# Substitutions in a minibinder for a putative pterin-4-alpha-carbinolamine dehydratase

Target, a putative pterin-4-alpha-carbinolamine dehydratase from Actinomycetes: MAVITSREFHEASGVTDWRATRAGAAAYFDTRDFNAGAAFVAEIAKLADAANHHPDVDLRYRGVTVRVVTHSAGGLTHKDVELARQISEAANRLGISADPSRLPPPTDPTHGGSPD

Starting minibinder: DDDDDRGIRIRFDSDNPYVLPISLDRNGVFIFRIRRRDDSDAVAEYRLERDADGRFRLVQLFNDDPNVSASSSPDGDSFDIDFSRGSFLPFPAR

Computed backbone of the complex, before any changes:
Amino acid sequence: MAVITSREFHEASGVTDWRATRAGAAAYFDTRDFNAGAAFVAEIAKLADAANHHPDVDLRYRGVTVRVVTHSAGGLTHKDVELARQISEAANRLGISADPSRLPPPTDPTHGGSPD
Amino acid sequence: DDDDDRGIRIRFDSDNPYVLPISLDRNGVFIFRIRRRDDSDAVAEYRLERDADGRFRLVQLFNDDPNVSASSSPDGDSFDIDFSRGSFLPFPAR
């Protein structure tokens, strides 16, 4: 599966919650409390298992940050686009809003392998 | 409790061979049942519980796979469930 650019990722439909960089794509979801966040993470896990493609998930009291990348390809692929879309659709069904302003700013991978 | 410094990071990294089914039981306890993609039986199981002070505690129920580990931050507010990529072999003995 071919690596896509950040521009190509953002041109896809259904990923407006997400901010792409060379290191991957991330979204922040304002889940408001931990139990709502935990339920959202459980749904993300179901989606990831079904897609055979898994994100990193950071569950905090106020929100959930999700990060997708195709590690074997060394970047973003259409698998990341599809998973990101499905996660945003699940958030919408659960009444959970995204907030891109809560994401850390994009960084160049100057050190290689920076996890977040 | 609005502080963003408490929580758990779960690394589902697309390169690992594990499936990490996550469920929330009826008491609000987060259960992590780890299995390999080609095996329906869990190789490890963890629970994330909250103590009386509202801090998280990661409880290992069992772990039968040396390539799976879990750790907490020094202050106990963050947890990683880690799949050791370098210990993963492409041809297990069975």

Every structure and outcome here comes from computational prediction, and no affinity has been measured.

## Aspartate 15 to tyrosine, phenylalanine 56 to tyrosine, aspartate 77 to arginine

The working design is initially the starting binder. Its Asp15 touches target His71 and hydrogen-bonds to target Ser72's backbone, Phe56 rests against target Phe34 and Tyr61, and Asp77 has no consistent partner. True or false: these substitutions weaken predicted binding.

True. No reliable placement emerges, and the variant is dropped. Losing Asp15's hydrogen bond or bringing positive charge near target Arg60 could each contribute.

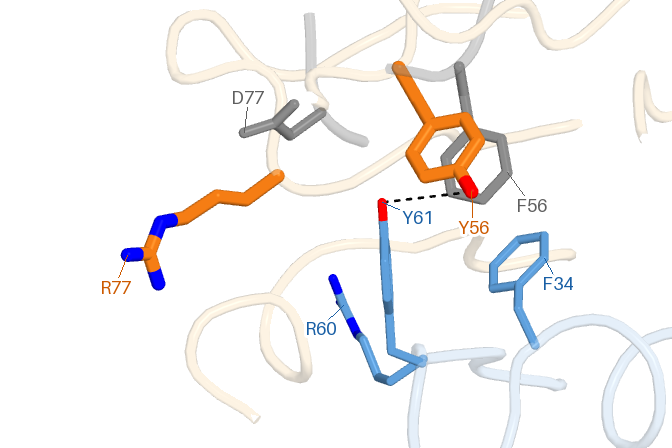
Phenylalanine 56 to tyrosine and aspartate 77 to arginine near target Phe34, Arg60 and Tyr61, with old side chains gray, new ones orange and target residues blue. These views use one predicted model apiece and draw its polar contacts as dashes; the text counts only contacts that most of the models share.

## Isoleucine 8 to methionine, phenylalanine 56 to glutamate

Binder Ile8 meets target Leu59 through both backbone hydrogen bonding and packing, while Phe56 lies against target Phe34 and Tyr61. Does this variant gain or lose predicted affinity?

It loses a great deal and has no dependable docked position. A charged glutamate probably suits those aromatic rings poorly, though the methionine may share the blame.

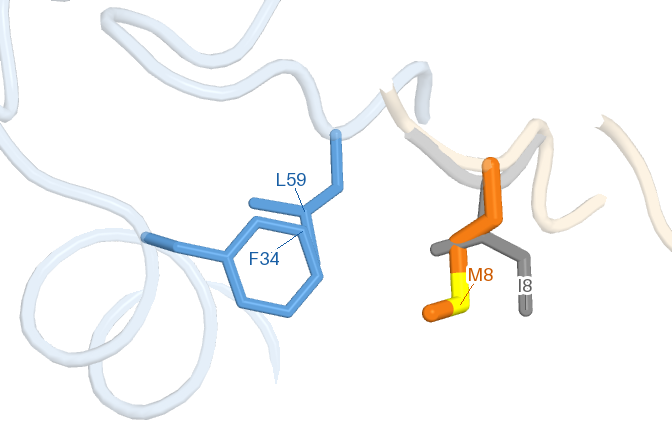
Isoleucine 8 to methionine, with target Phe34 and Leu59.

## Phenylalanine 12 to histidine, isoleucine 22 to threonine, phenylalanine 30 to isoleucine

Binder Phe12 covers target His54 and Pro55, Ile22 sits on target Ala42 and Ala45, and Phe30 contacts target Ala38, Val41 and Leu59. A colleague expects poorer predicted binding from this variant. Do you agree?

Your colleague is right: predicted binding is far poorer, and the arrangement is uncertain. Two hydrophobic contacts become more polar and another shrinks, plausibly loosening the fit, but their effects cannot be separated.

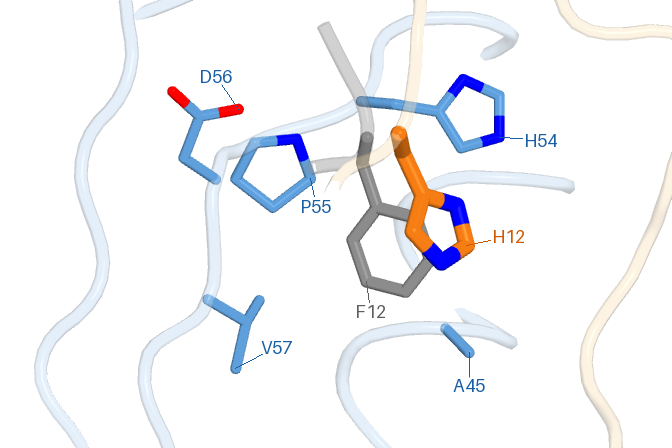
Phenylalanine 12 to histidine, with target Ala45, His54, Pro55, Asp56 and Val57.

## Arginine 6 to tyrosine, isoleucine 22 to tryptophan, glycine 54 to methionine

Binder Arg6 leans on target Tyr61, which also hydrogen-bonds to the backbone of binder Gly54. Binder Ile22 covers target Ala42 and Ala45. In which direction do these substitutions push predicted binding?

Downward, with no trustworthy model of the complex. Tryptophan may crowd the target helix, or methionine may disturb a backbone shape that glycine allows.

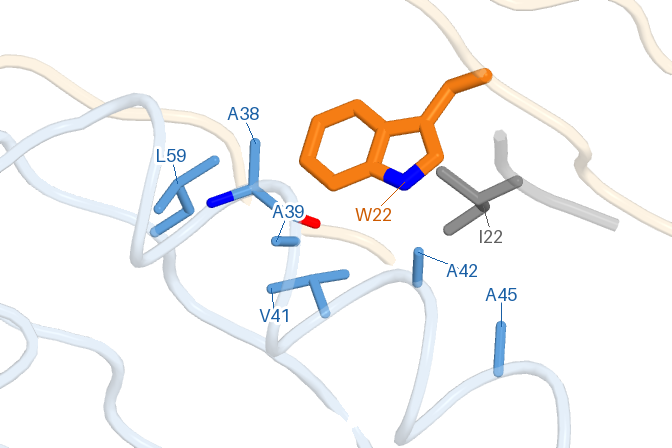
Isoleucine 22 to tryptophan, with target residues including Ala38, Val41, Ala42 and Ala45.

## Leucine 20 to glutamine, phenylalanine 30 to proline, leucine 48 to isoleucine

Binder Leu20 grazes target Ala45 and Asp49, Phe30 fits against target Ala38, Val41 and Leu59, and Leu48 brushes target Phe34. With these substitutions, would the modelled complex be more or less stable?

Much less stable, and the binder's position is unresolved. Proline is one suspect, since it removes a large side chain and a backbone hydrogen-bond donor from a strand.

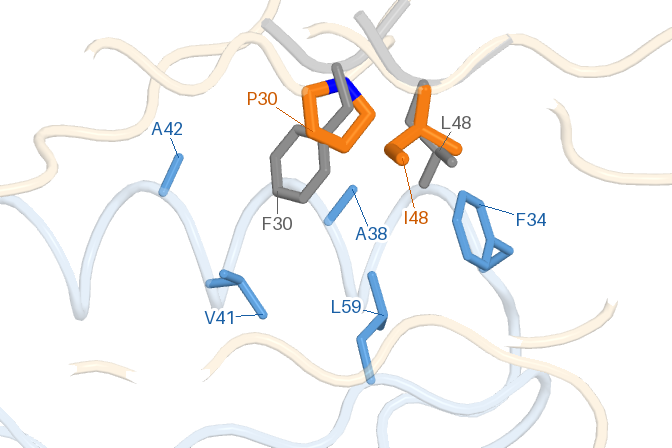
Phenylalanine 30 to proline and leucine 48 to isoleucine, with target Phe34, Ala38, Val41, Ala42 and Leu59.

## Phenylalanine 30 to methionine

Binder Phe30 sits in a strand facing target Ala38, Val41 and Leu59. Up, down or flat: predicted binding with methionine here?

Up, and this becomes the working design. Met30 keeps those contacts and reaches target Phe34, while binder Arg50 settles against target Tyr61. A flexible hydrophobic chain probably follows this surface better than a rigid ring does.

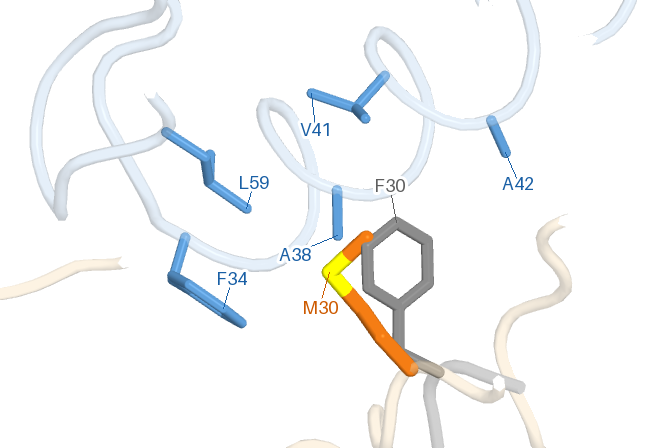
Phenylalanine 30 to methionine, with target Phe34, Ala38, Val41, Ala42 and Leu59.

## Glycine 7 to asparagine, leucine 24 to phenylalanine, arginine 85 to isoleucine

Binder Gly7 skims target Leu59 and Arg60, Leu24 rests on target Ala38, and Arg85 now has no lasting contact. True or false: this variant is a weaker binder in the model.

True, and by a wide margin. No convincing complex forms. A ring may be too bulky against target Ala38, although the other substitutions could matter as much.

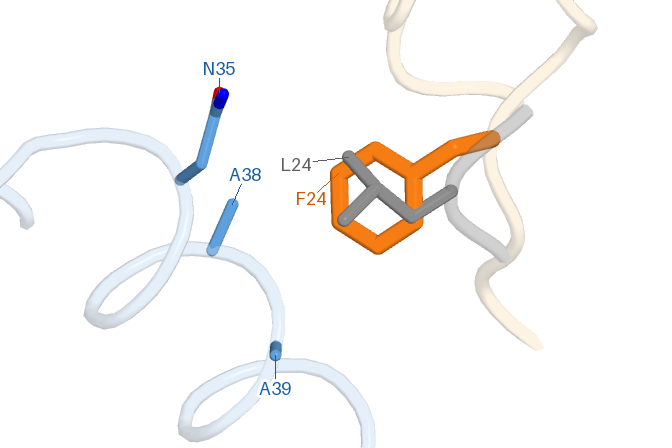
Leucine 24 to phenylalanine, with target Asn35, Ala38 and Ala39.

## Isoleucine 10 to arginine

Binder Ile10 belongs to the first strand and pairs, backbone to backbone, with target Val57. Does arginine here raise or lower predicted affinity?

It lowers it sharply, leaving the placement uncertain. Arginine could make the same backbone bond, so that contact alone does not explain the loss. Perhaps a long, charged side chain upsets the packing that holds the paired strands together.

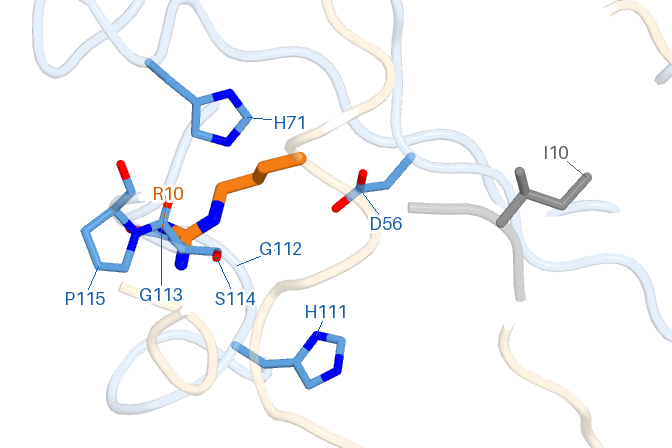
Isoleucine 10 to arginine, overlaid on the working design's pose, with target Asp56, His71 and His111 to Pro115.

## Tyrosine 18 to serine

Binder Tyr18, in a loop, makes only glancing contact with target His54. Is a colleague right to expect poorer predicted binding with serine?

Yes, far poorer, with no reliable docking. So light a contact hardly accounts for this. The ring may instead support the binder's own loop.

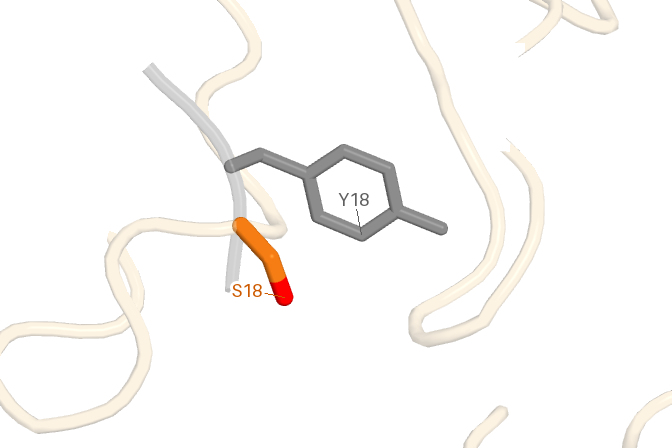
Tyrosine 18 to serine, with no target residue close enough to be drawn.

## Isoleucine 22 to tyrosine, arginine 37 to isoleucine

Binder Ile22 lies over target Ala42 and Ala45, and Arg37 both touches and hydrogen-bonds to target Asn52. Which way does this pair move predicted binding?

Steeply downward, and the model finds no settled arrangement. Isoleucine cannot supply arginine's side-chain hydrogen bonds, and tyrosine may fit the alanine patch badly. Either could be responsible.

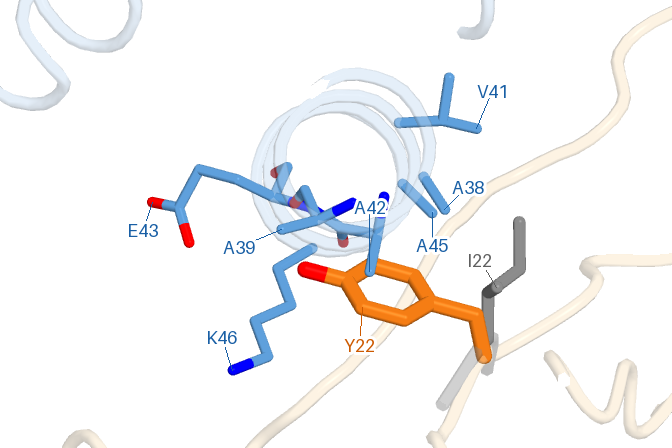
Isoleucine 22 to tyrosine, overlaid on the working design's pose, with target residues including Ala42, Glu43, Ala45 and Lys46.

## Leucine 20 to glutamate

Binder Leu20 is a loop residue lightly touching target Ala45 and Asp49. With glutamate there, would the predicted complex be more or less stable?

Far less stable, with no credible placement. Repulsion from target Asp49 is possible. Neutral glutamine also appeared here in an unfavorable variant, so losing leucine's hydrophobic bulk may matter too.

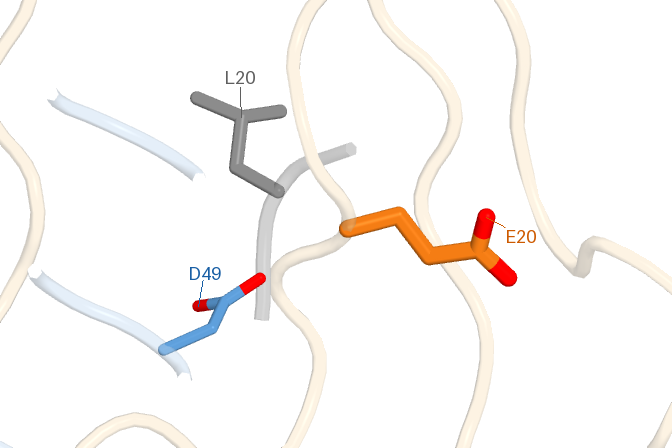
Leucine 20 to glutamate, with target Asp49.

## Arginine 6 to tyrosine, phenylalanine 12 to methionine, valine 19 to asparagine

Binder Arg6 contacts target Tyr61, Phe12 covers target His54 and Pro55, and Val19 meets target Asp49. Does predicted binding go up, go down or stay flat?

It goes up, and all three substitutions enter the working design. Tyr6 only brushes target Leu59, Arg60 and Tyr61, Met12 retains target His54, and Asn19 stays against target Asp49. Binder Ser14 gains a backbone hydrogen bond with target His54, while binder Arg50 leaves target Tyr61.

The loop may seat better, and a polar asparagine may suit its acidic neighbor, but no single substitution can be credited. Tyr6 also appeared in an earlier losing variant, which shows how little a combined result says about each part.

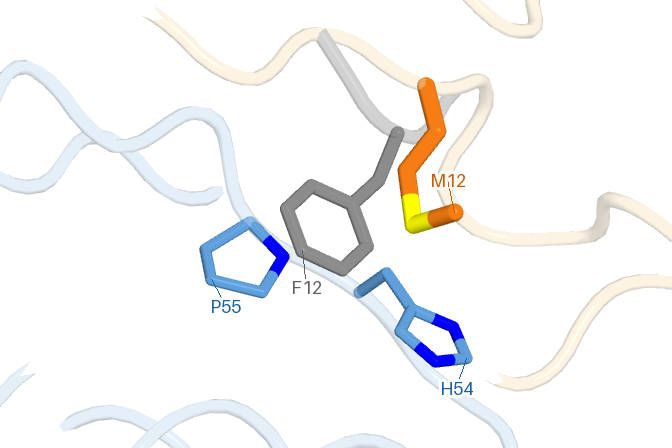
Phenylalanine 12 to methionine, with target His54 and Pro55.

## Tyrosine 18 to aspartate, leucine 24 to phenylalanine, arginine 50 to tyrosine

Binder Tyr18 grazes target Asp49 and His54, Leu24 sits on target Ala38, and Arg50 now contacts target Phe34. True or false: these substitutions reduce predicted affinity.

True, severely, and no dependable complex results. As with serine, removing the ring at position 18 may unsettle the loop. Phe24 is again part of a losing variant, but has not been tested alone.

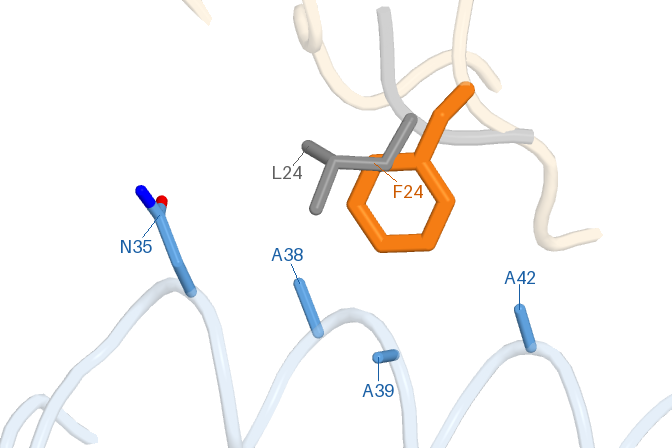
Leucine 24 to phenylalanine, overlaid on the working design's pose, with target Asn35, Ala38, Ala39 and Ala42.

## Tyrosine 6 to phenylalanine, tyrosine 18 to phenylalanine

Binder Tyr6 skims target Leu59, Arg60 and Tyr61, and Tyr18 skims target Asp49 and His54. Does removing both hydroxyl groups gain or lose predicted affinity?

It gains affinity in the model, and both substitutions join the working design. Phe6 keeps the same light contacts, Phe18 brushes only target His54, and binder Asp15 recovers its hydrogen bond to target Ser72's backbone. These small shifts do not clearly explain the gain, but they suggest that position 18 needs the ring rather than the hydroxyl.

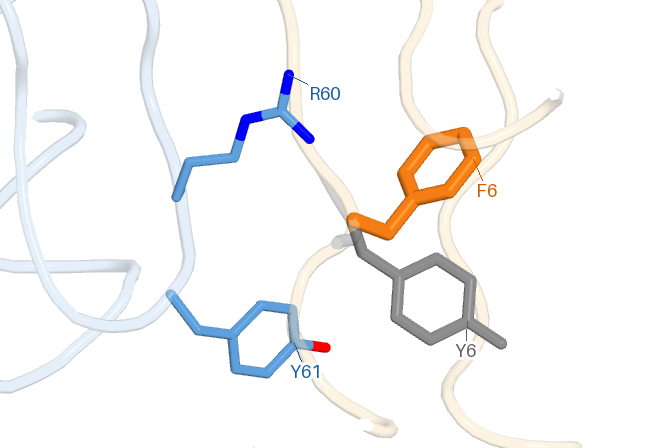
Tyrosine 6 to phenylalanine, with target Arg60 and Tyr61.

## Aspartate 4 to glutamate, serine 78 to glutamate

Binder Asp4 just reaches target Tyr61, and Ser78 just reaches target Arg60. Your colleague thinks this pair will worsen predicted binding. What is your opinion?

The prediction sides with your colleague. Glu78 forms a salt bridge with target Arg60, which Glu4 grazes. Binder Phe6 gains packing on target Phe34 and Tyr61, and Asn16 hydrogen-bonds to target His54. However, binder Met30 loses target Val41, and Asp77 loses its backbone hydrogen bond to target Arg60. These losses may outweigh the gains.

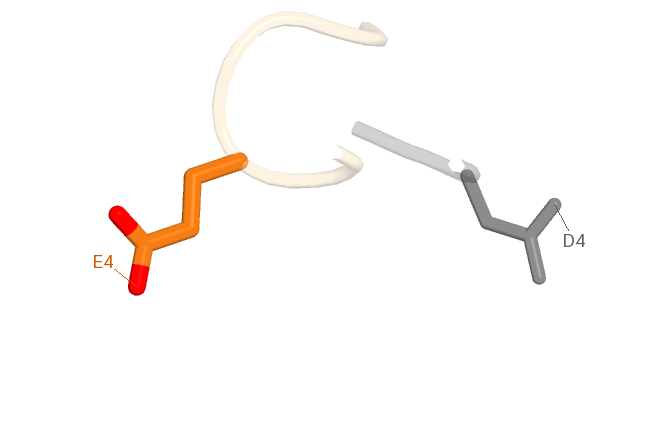
Aspartate 4 to glutamate, with the old binder overlaid on the new pose and no target residue close enough to be drawn.

## Serine 78 to glutamate

In the working design, binder Ser78 lies at the fringe of target Arg60. In which direction does glutamate alone push predicted binding?

Downward. The salt bridge forms again, and binder Phe6 rests on target Tyr61. Yet binder Asp77 again loses its backbone bond to target Arg60, and Ser14 loses its hydrogen bond to target Val69's backbone. The new charge pair apparently comes at the expense of better contacts.

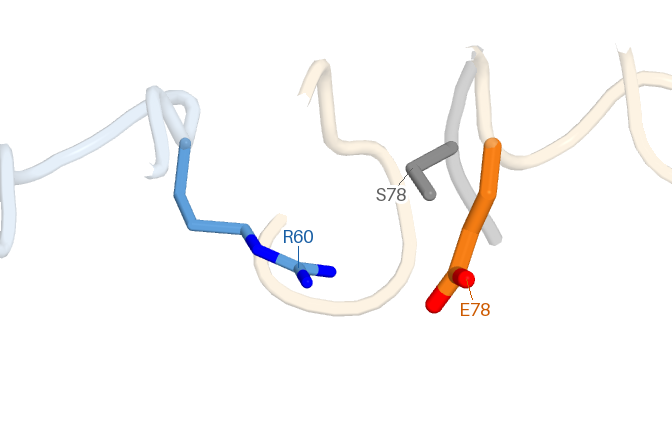
Serine 78 to glutamate, with target Arg60.

## Aspartate 4 to glutamate, methionine 30 to proline, serine 78 to glutamate

Binder Asp4 and Ser78 lightly touch target Tyr61 and Arg60 respectively, while Met30 fits against target Ala38, Val41 and Leu59. Would these substitutions make the modelled complex more or less stable?

Much less stable. Glu4 forms a salt bridge with target Arg62, and Glu78 with target Arg60, though Glu78 also approaches the like-charged target Asp58. Pro30 only grazes target Phe34 and Ala38. Binder Phe6 and Leu20 gain packing, but Ile8 loses its packing on target Leu59, Ile22 leaves target Ala42, and Asp15 loses its bond to target Ser72's backbone.

The same glutamates cost less without proline, so Pro30 accounts for the further drop, probably by emptying the hydrophobic patch and distorting its strand.

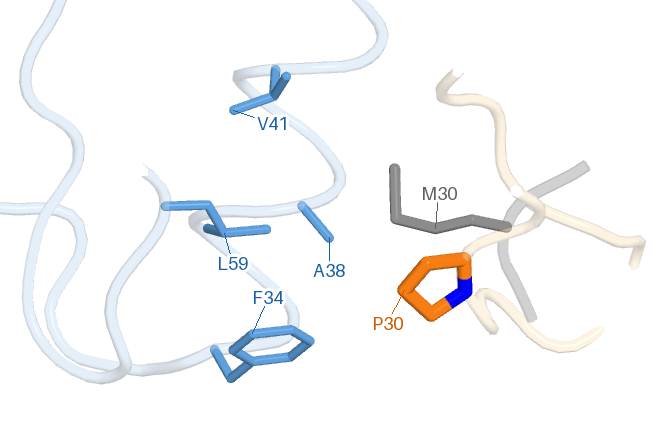
Methionine 30 to proline, with target Phe34, Ala38, Val41 and Leu59.

## Aspartate 5 to asparagine

Binder Asp5 hydrogen-bonds through its backbone to target Arg60. Up, down or flat: predicted binding with asparagine?

About flat, so the working design keeps Asp5. Asn5 makes the same backbone bond, suggesting that the charge contributes little here.

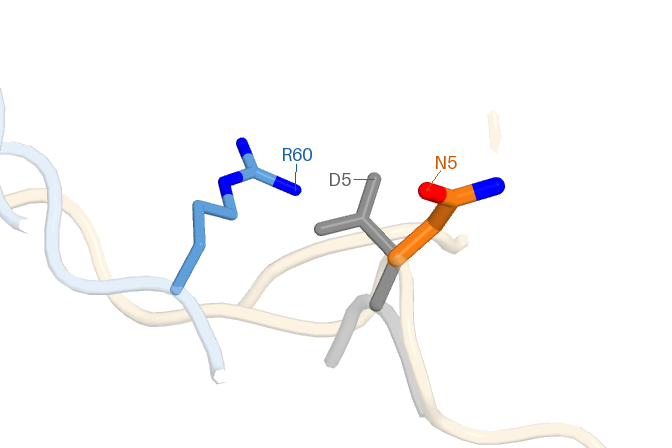
Aspartate 5 to asparagine, with target Arg60.

## The final design and what the target asks of a binder

The best design carries Phe6, Met12, Phe18, Asn19 and Met30. It is predicted to bind far better than the starting binder, with a confidently modelled interface.

Final sequence: DDDDDFGIRIRMDSDNPFNLPISLDRNGVMIFRIRRRDDSDAVAEYRLERDADGRFRLVQLFNDDPNVSASSSPDGDSFDIDFSRGSFLPFPAR

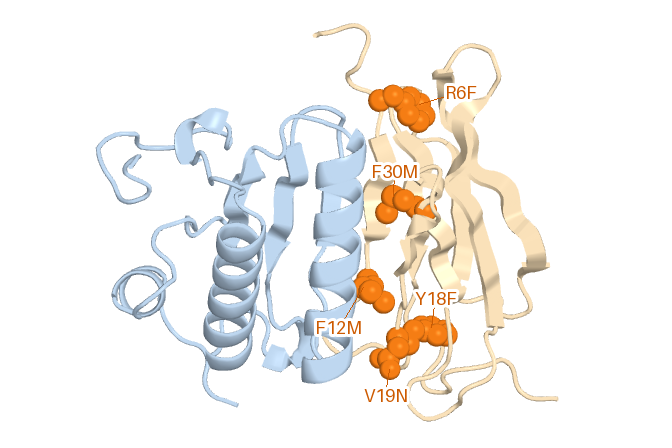
The whole final complex, with the target pale blue, the binder pale orange and side chains that differ from the start as orange spheres.

The predictions favor a binder strand paired with the target's, with hydrophobic Ile8 and Ile10 bonding through their backbones to target Leu59 and Val57. Beside it, the target helix from Ala38 to Ala45 is covered by medium-sized aliphatic side chains, binder Ile22, Leu24 and Met30. Flexible methionine at position 30 is the only substitution to improve the prediction by itself. Binder Leu48 and Phe56 cover target Phe34, with Phe56 also meeting target Tyr61.

In the loops, the favored design has binder Met12 on target His54, Asn19 by target Asp49, an aromatic ring at position 18 and leucine at 20. Polar side chains secure the edges: binder Ser14 and Asp15 bond to target Val69, His71 and Ser72, Arg37 to target Asn52, and Asp77 to target Arg60.

The predictions argue against arginine at binder position 10, serine at 18, glutamate at 20 and proline at 30. They also disfavor glutamate at 78, whose salt bridge comes with the loss of existing hydrogen bonds. Aromatic rings at 22 or 24 and replacements for Phe56 deserve caution, though these were tried only in combination.